The starting design is an 83-residue helical minibinder that lays its third and fourth helices across the strands and neighboring loops of its target, a bacterial IrrE N-terminal-like domain-containing protein.

Target sequence: MTTKSIISAALKLRREYGNIYNLIRDKGIILKYVDLDSSIRGLSVDNVIFINSSISSFEKEFVIAHEVGHYEFHDDSIRQFSKIEAFKGSREETQANLFATIFLQAKYKDCDNNDEIQKIINYVWCNYLNFK

Starting binder sequence: MEKEVKKLAKQLVRGEITPEEIAKKIRKLYPSLSPIMAQVILAAVQADDPELYKAIMRYLKKKGLSDSPEEKIIDTIFKVLRS

Predicted complex (target, then binder):
Amino acid sequence: MTTKSIISAALKLRREYGNIYNLIRDKGIILKYVDLDSSIRGLSVDNVIFINSSISSFEKEFVIAHEVGHYEFHDDSIRQFSKIEAFKGSREETQANLFATIFLQAKYKDCDNNDEIQKIINYVWCNYLNFK
Amino acid sequence: MEKEVKKLAKQLVRGEITPEEIAKKIRKLYPSLSPIMAQVILAAVQADDPELYKAIMRYLKKKGLSDSPEEKIIDTIFKVLRS
């Protein structure tokens, strides 16, 4: 998958479904909220997405969209969205962050060091999109 | 080894241990268990959902891990939860 094709697919899916919850319902993706290790934001296994119930409501939507990116573009595998690994940017993790950023229409903005999701969004903007 | 997992699963059903505790104990019994599989076990125990069990088994089959320690652990736990 190229950067351009991920952006195009995310925009098409956004137009088609409007929000991430409509998309997961139509795709038959099962969403479960569970208590995971604090270093883990979410997991994906086959058509199931687990979201760590300890994360904030804003973070939940981004984490859900990130896992949907794996469902749309990556092979059937078990994946986790870890606080430690998200910035090091394996190709597939970076692609999932790009998908989530575009689908949710998330924007670059200045943030403090504690807003790790916004730092991920800003990274996507700086490295794969025109800054701001 | 299945007997030990079955004993832990029965303790979980009886409320004697928590989902976090069974996940930790299983990691001690199977040190080679990957960290991500341990999180899948923790999630599976909490969700207690037949659709989740099916999804995990489809994944393991696709990866050629049928009859693996991971499959046996998850299958054993789920059978006890469903009994």

All structures and mutation effects described here come from computation, and none has been measured in an experiment.

On helix 3, binder I36, V40 and A43 cover a nonpolar patch that includes target L43, F50 and I78, while binder Q39 and Q46 form hydrogen bonds to the target backbone. Binder D49, in the following loop, pairs with target K32. On helix 4, binder L52 and Y59 add nonpolar contacts, and binder R58 and K62 face an acidic region formed by target D46 and D76.

Each step mutates the parent sequence, meaning the best binder so far, and is compared with it.

## Step 1: position 40

Mutating V to R at position 40 is predicted to impair binding severely. In the parent sequence this helix 3 valine rests against target I78, but with arginine the binder cannot be placed reliably. A long, charged side chain is probably hard to accommodate on a nonpolar surface, where it would lose water without finding a countercharge. The valine stays.

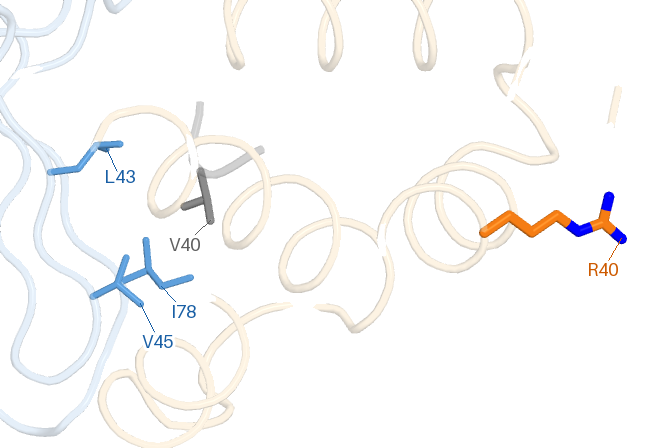
V to R at position 40, with the variant laid onto the parent pose, showing the old side chain in gray, the new one in orange, and target L43, V45 and I78 in blue. Each close-up shows one of several predicted models, with close polar atoms joined by dashes; some don't hold up in repeat predictions, and the text doesn't count them.

## Step 2: position 40

A second mutation here, V to Y at position 40, ranks lower than the parent sequence. The pose is again uncertain, so there is no telling what replaces the valine's contact with target I78. Tyrosine is uncharged but shares arginine's large size, which suggests that space is limited at this site.

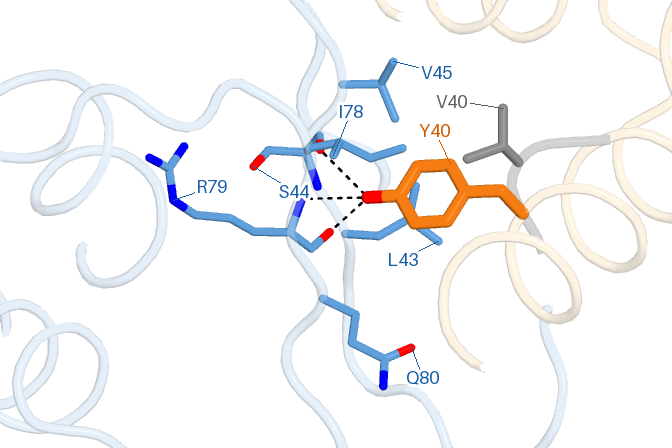
V to Y at position 40, near target L43, V45, I78 and Q80.

## Step 3: position 39

The change from Q to V at position 39 is disfavored by the calculation. From helix 3, the glutamine lies against target I40 and hydrogen-bonds to the backbone of target D37. The variant has no dependable pose to inspect, but a valine side chain is shorter and cannot make that bond, a likely reason for the loss.

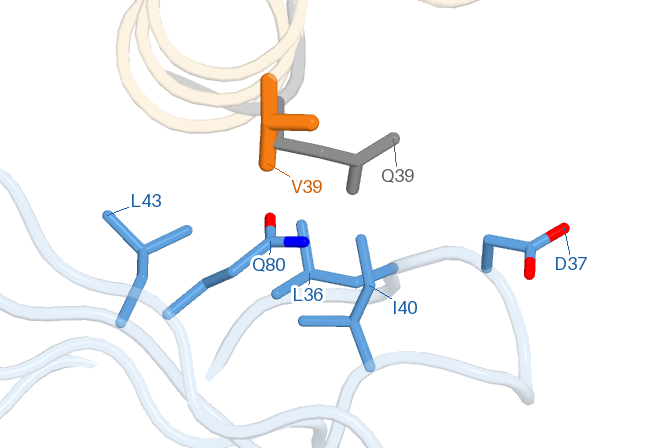
Q to V at position 39, with target L36, D37, I40, L43 and Q80.

## Step 4: position 59

Going from Y to W at position 59 leaves predicted binding about the same. The tyrosine on helix 4 touches target V45, S77 and I78. Tryptophan keeps V45 and I78 and trades S77 for D76, where it adds a hydrogen bond to the target backbone. Either aromatic ring seems to suit the site, and the tyrosine is retained. Elsewhere in this model, binder E20 comes close to target D35, which is also negatively charged.

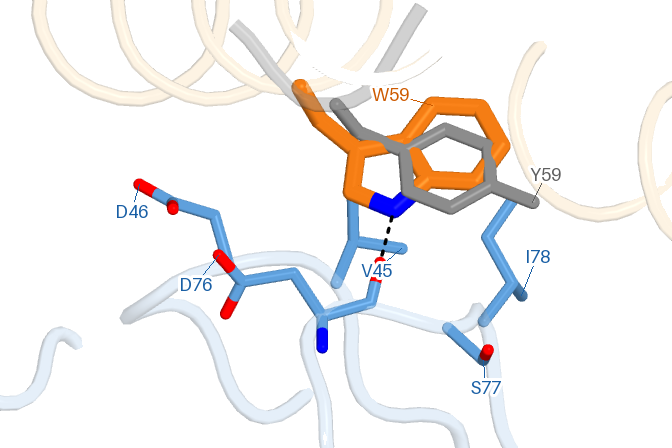
Y to W at position 59, among target V45, D46, D76, S77 and I78.

## Step 5: positions 20 and 62

Together, E to K at position 20 and K to R at position 62 are predicted to improve binding. The glutamate on helix 2 has no lasting contact with the target, whereas the lysine forms a salt bridge with target D35. On helix 4, arginine preserves the salt bridges that binder K62 makes with target D46 and D76, though it loses the close packing against D76.

Reversing the charge near an acidic loop is a plausible source of the gain, but neither mutation is tested alone, so the credit belongs to the pair. Both enter the parent sequence.

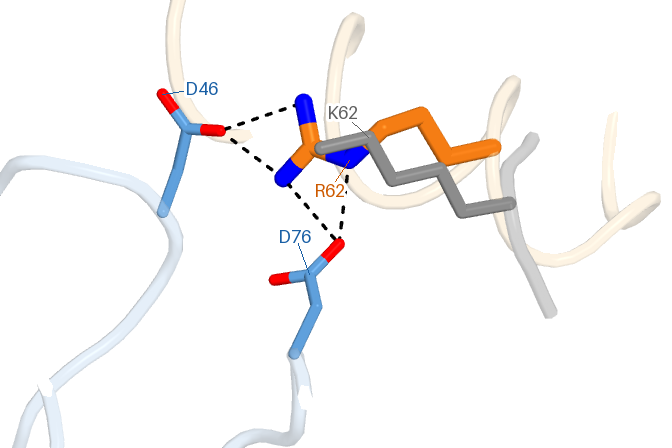
K to R at position 62, with target D46 and D76.

## Step 6: position 31

With P to G at position 31, the design ranks about level with the parent sequence. This binder loop position makes no sustained contact with the target as either residue. Glycine allows much more backbone freedom than proline, yet the modelled interface seems indifferent to it. The proline remains.

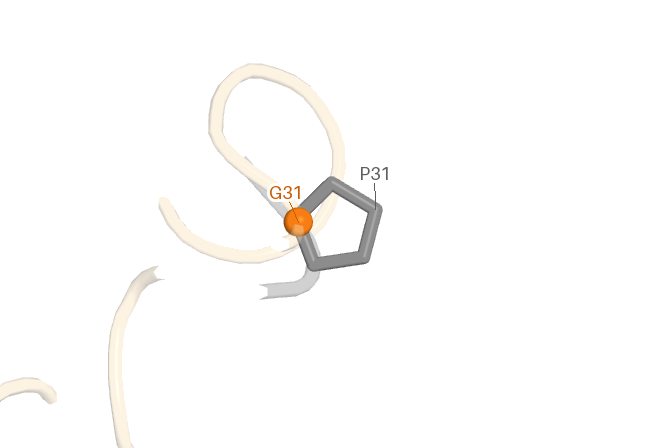
P to G at position 31, with no target residue near enough to draw.

## Step 7: position 37

The mutation M to E at position 37 brings a predicted loss. The methionine on helix 3 only grazes target I78, and the glutamate finds no regular partner. So slight a contact does not readily explain the result. A charge may be unwelcome at the rim of the nonpolar patch, or methionine may help support the binder's own fold.

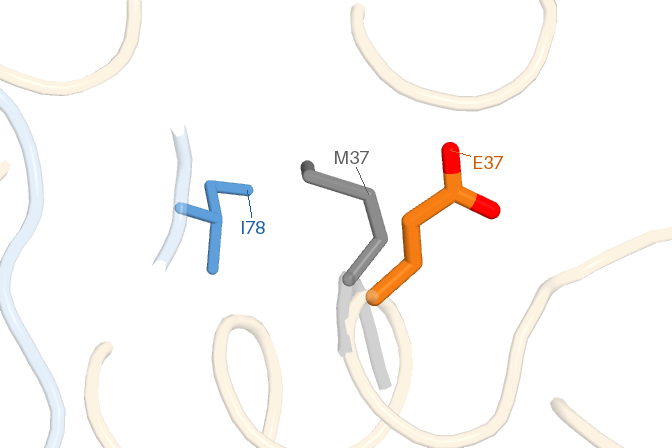
M to E at position 37, beside target I78.

## Step 8: position 43

Changing A to G at position 43 is strongly disfavored by the calculation. The alanine's methyl group meets the ring of target F50, and the glycine variant yields no trustworthy placement of the binder. Glycine removes that methyl group and also tends to destabilize helices, so both the packing and helix 3 itself may suffer.

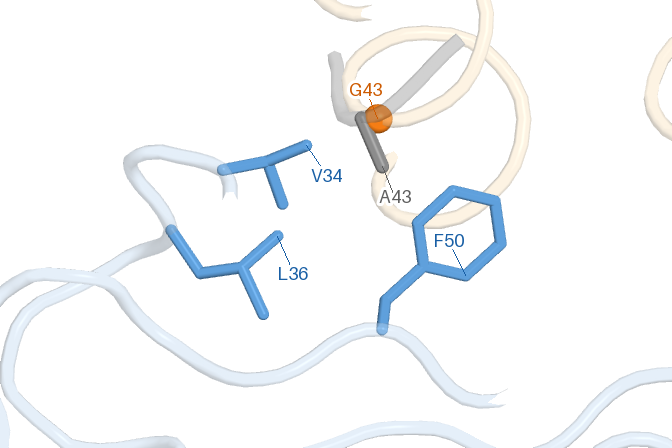
A to G at position 43, with target V34, L36 and F50.

## Step 9: position 43

The variant with A to I at position 43 ranks far lower than the parent sequence. Alanine sits against target F50, while the isoleucine model is too uncertain for its contacts to be read. Since removing and adding bulk both bring large predicted losses, the site appears to need a small side chain that suits a helix and lets it lie close to the target.

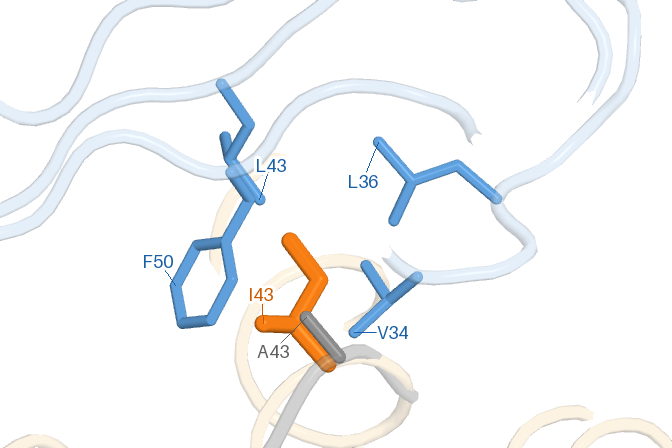
A to I at position 43, with the variant laid onto the parent pose beside target V34, L36, L43 and F50.

## Step 10: positions 36 and 43

Combining I to L at position 36 with A to I at position 43 gives a large predicted loss. Both are on helix 3, and the binder shifts on the target. Binder I36 contacts target L43, I78 and R79, of which leucine keeps only I78. Binder residue 43 leaves target F50 for target L36, I40 and L43.

In the shifted pose, binder K20, Q39 and L52 gain contacts with target D37, Q80 and V45, respectively, while binder Q39, L42 and Q46 lose their packing against target I40, L36 and V34. New contacts therefore need not mean a better design. Isoleucine at position 43 is already strongly disfavored alone, so the leucine's own effect is unclear, beyond its failure to compensate. Neither mutation is kept.

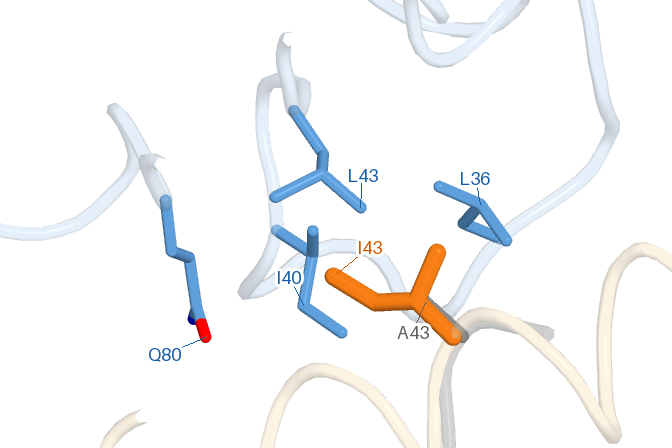
A to I at position 43, with the old binder laid onto the new pose near target L36, I40, L43 and Q80.

## Step 11: position 20

Switching K to R at position 20 makes no appreciable difference to the ranking. Arginine maintains the lysine's salt bridge with target D35 and adds a hydrogen bond to the backbone of target L36. The positive charge they share seems to matter more than the extra bond, and the parent sequence keeps lysine.

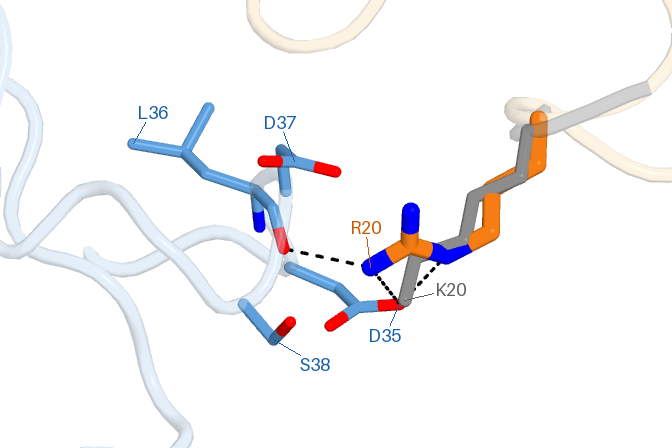
K to R at position 20, alongside target D35, L36, D37 and S38.

## Step 12: position 71

The mutation E to A at position 71 is favored by the calculation. This position is on helix 5, and neither residue engages the target consistently, so the contacts do not explain the gain. Alanine may stabilize the helix, or removing a negative charge may suit a target site rich in aspartates, but both ideas are conjecture. The alanine is carried forward.

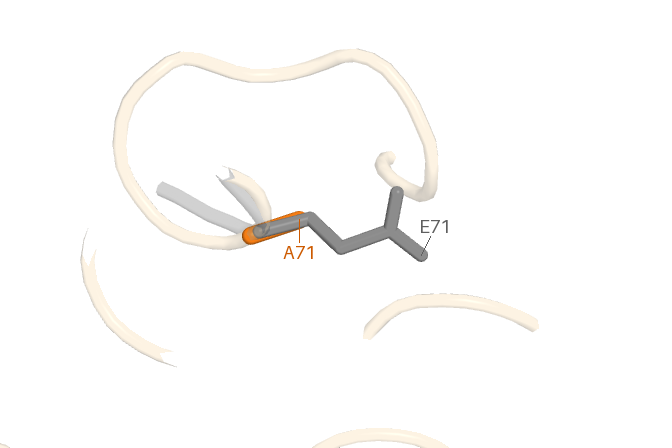
E to A at position 71, where no target residue lies close enough to be shown.

## Step 13: position 62

Mutating R to H at position 62 is predicted to impair binding. The arginine forms salt bridges with target D46 and D76, whereas histidine holds no stable contact. Being shorter and mostly uncharged at neutral pH, it is probably a poor partner for these aspartates. Binder M37 gains a contact with target I78, apparently too little to compensate, and arginine stays.

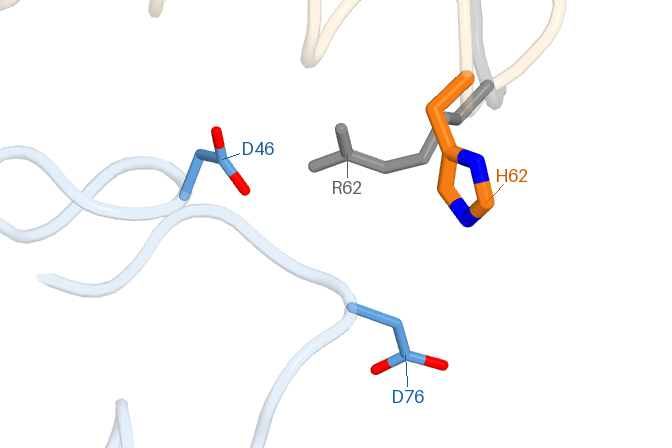
R to H at position 62, with target D46 and D76.

## Step 14: positions 42 and 46

A design carrying L to M at position 42 and Q to V at position 46 ranks lower. On helix 3, methionine touches target L36 just as leucine does. Valine retains the glutamine's contact with target V34 but gives up both the packing and the backbone hydrogen bond at target D35.

Elsewhere, binder K20 loses its salt bridge to target D35, binder Q39 its hydrogen bond to target D37, and binder I36 its contact with target L43. Binder Q39 and R58 gain packing against target L43 and D46, respectively. Weaker polar anchoring along the target loop from D35 to D37 may explain the result, although the two mutations cannot be separated. Both are dropped.

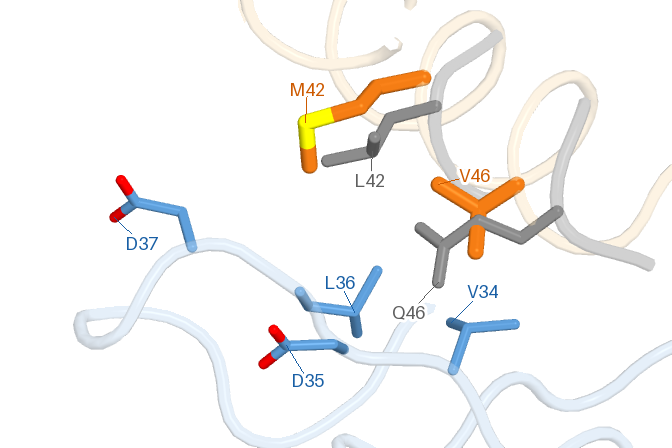
L to M at position 42 and Q to V at position 46, with target V34, D35, L36 and D37.

## Step 15: position 52

The change from L to V at position 52 produces a predicted gain. The leucine on helix 4 reaches target I30, K32, V48 and F50, and valine keeps all of these except I30. Binder I36 also loses touch with target Q80. The smaller nonpolar side chain may settle more comfortably against the target's strands, though the contacts alone do not show why it is favored. Valine joins the parent sequence.

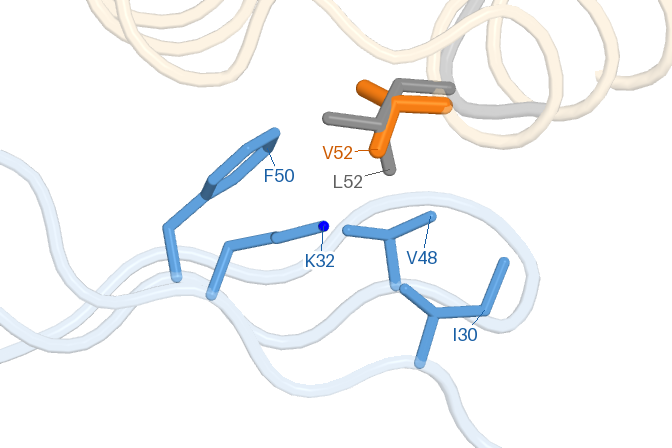
L to V at position 52, among target I30, K32, V48 and F50.

## Step 16: position 29

Predicted binding is essentially unchanged by L to A at position 29. Neither residue at this helix 2 position has a persistent contact with the target, which fits the neutral result. That says little about the leucine's role in the binder's own stability, and it is left in place.

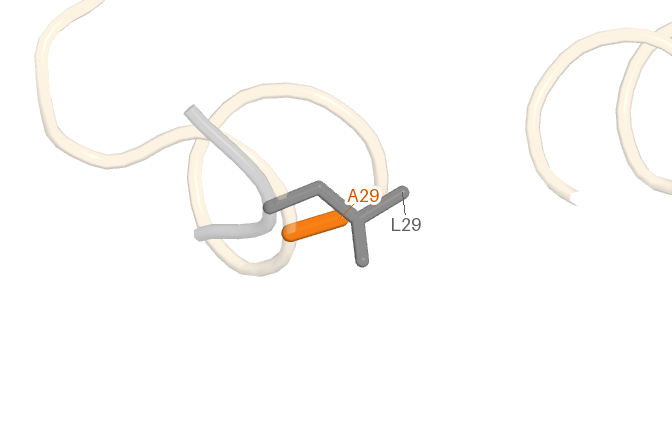
L to A at position 29, with no target residue within drawing range.

## The final design and what the target favors

The best design overall is the one from step 15. It carries E to K at position 20, L to V at position 52, K to R at position 62 and E to A at position 71. It ranks far higher than the starting design, and its interface is predicted with confidence.

Final binder sequence: MEKEVKKLAKQLVRGEITPKEIAKKIRKLYPSLSPIMAQVILAAVQADDPEVYKAIMRYLKRKGLSDSPEAKIIDTIFKVLRS

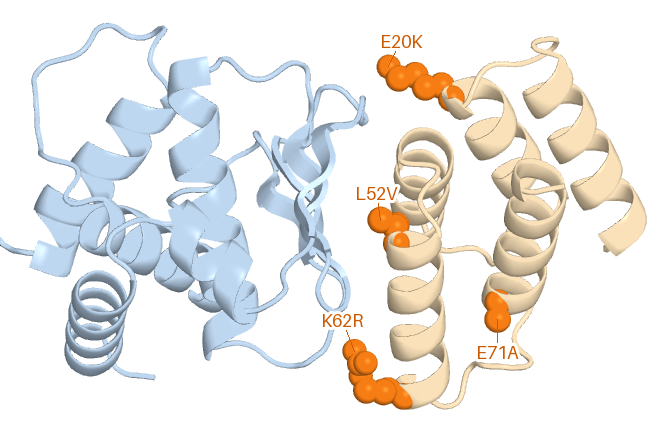
The whole final complex, with the target in pale blue, the binder in pale orange, and the side chains that differ from the start as orange spheres.

The predictions favor a compact nonpolar center on the binder: valine at position 40 against target L43 and I78, alanine at position 43 against target F50, and valine over leucine at position 52, against target K32, V48 and F50. Binder I36 extends this surface, as does an aromatic residue at position 59, where tyrosine and tryptophan rank alike.

Around that center, the favored designs have glutamines at positions 39 and 46 that hydrogen-bond to the target backbone. They also place long, positive side chains by the target's aspartates, with lysine or arginine at position 20 for target D35 and arginine at position 62 for target D46 and D76. Binder D49, R58 and K63 supply further polar contacts, although no step tests them. Away from the interface, alanine is favored over glutamate at position 71.

The calculations argue against large residues at position 40, glycine or added bulk at position 43, glutamate at position 37 and histidine at position 62. They also disfavor valine in place of the interface glutamines, seen alone at position 39 and only as part of a pair at position 46. Overall, they favor small, closely fitting nonpolar side chains at the center, bordered by backbone hydrogen bonds and positive charges that reach the target's acidic loops.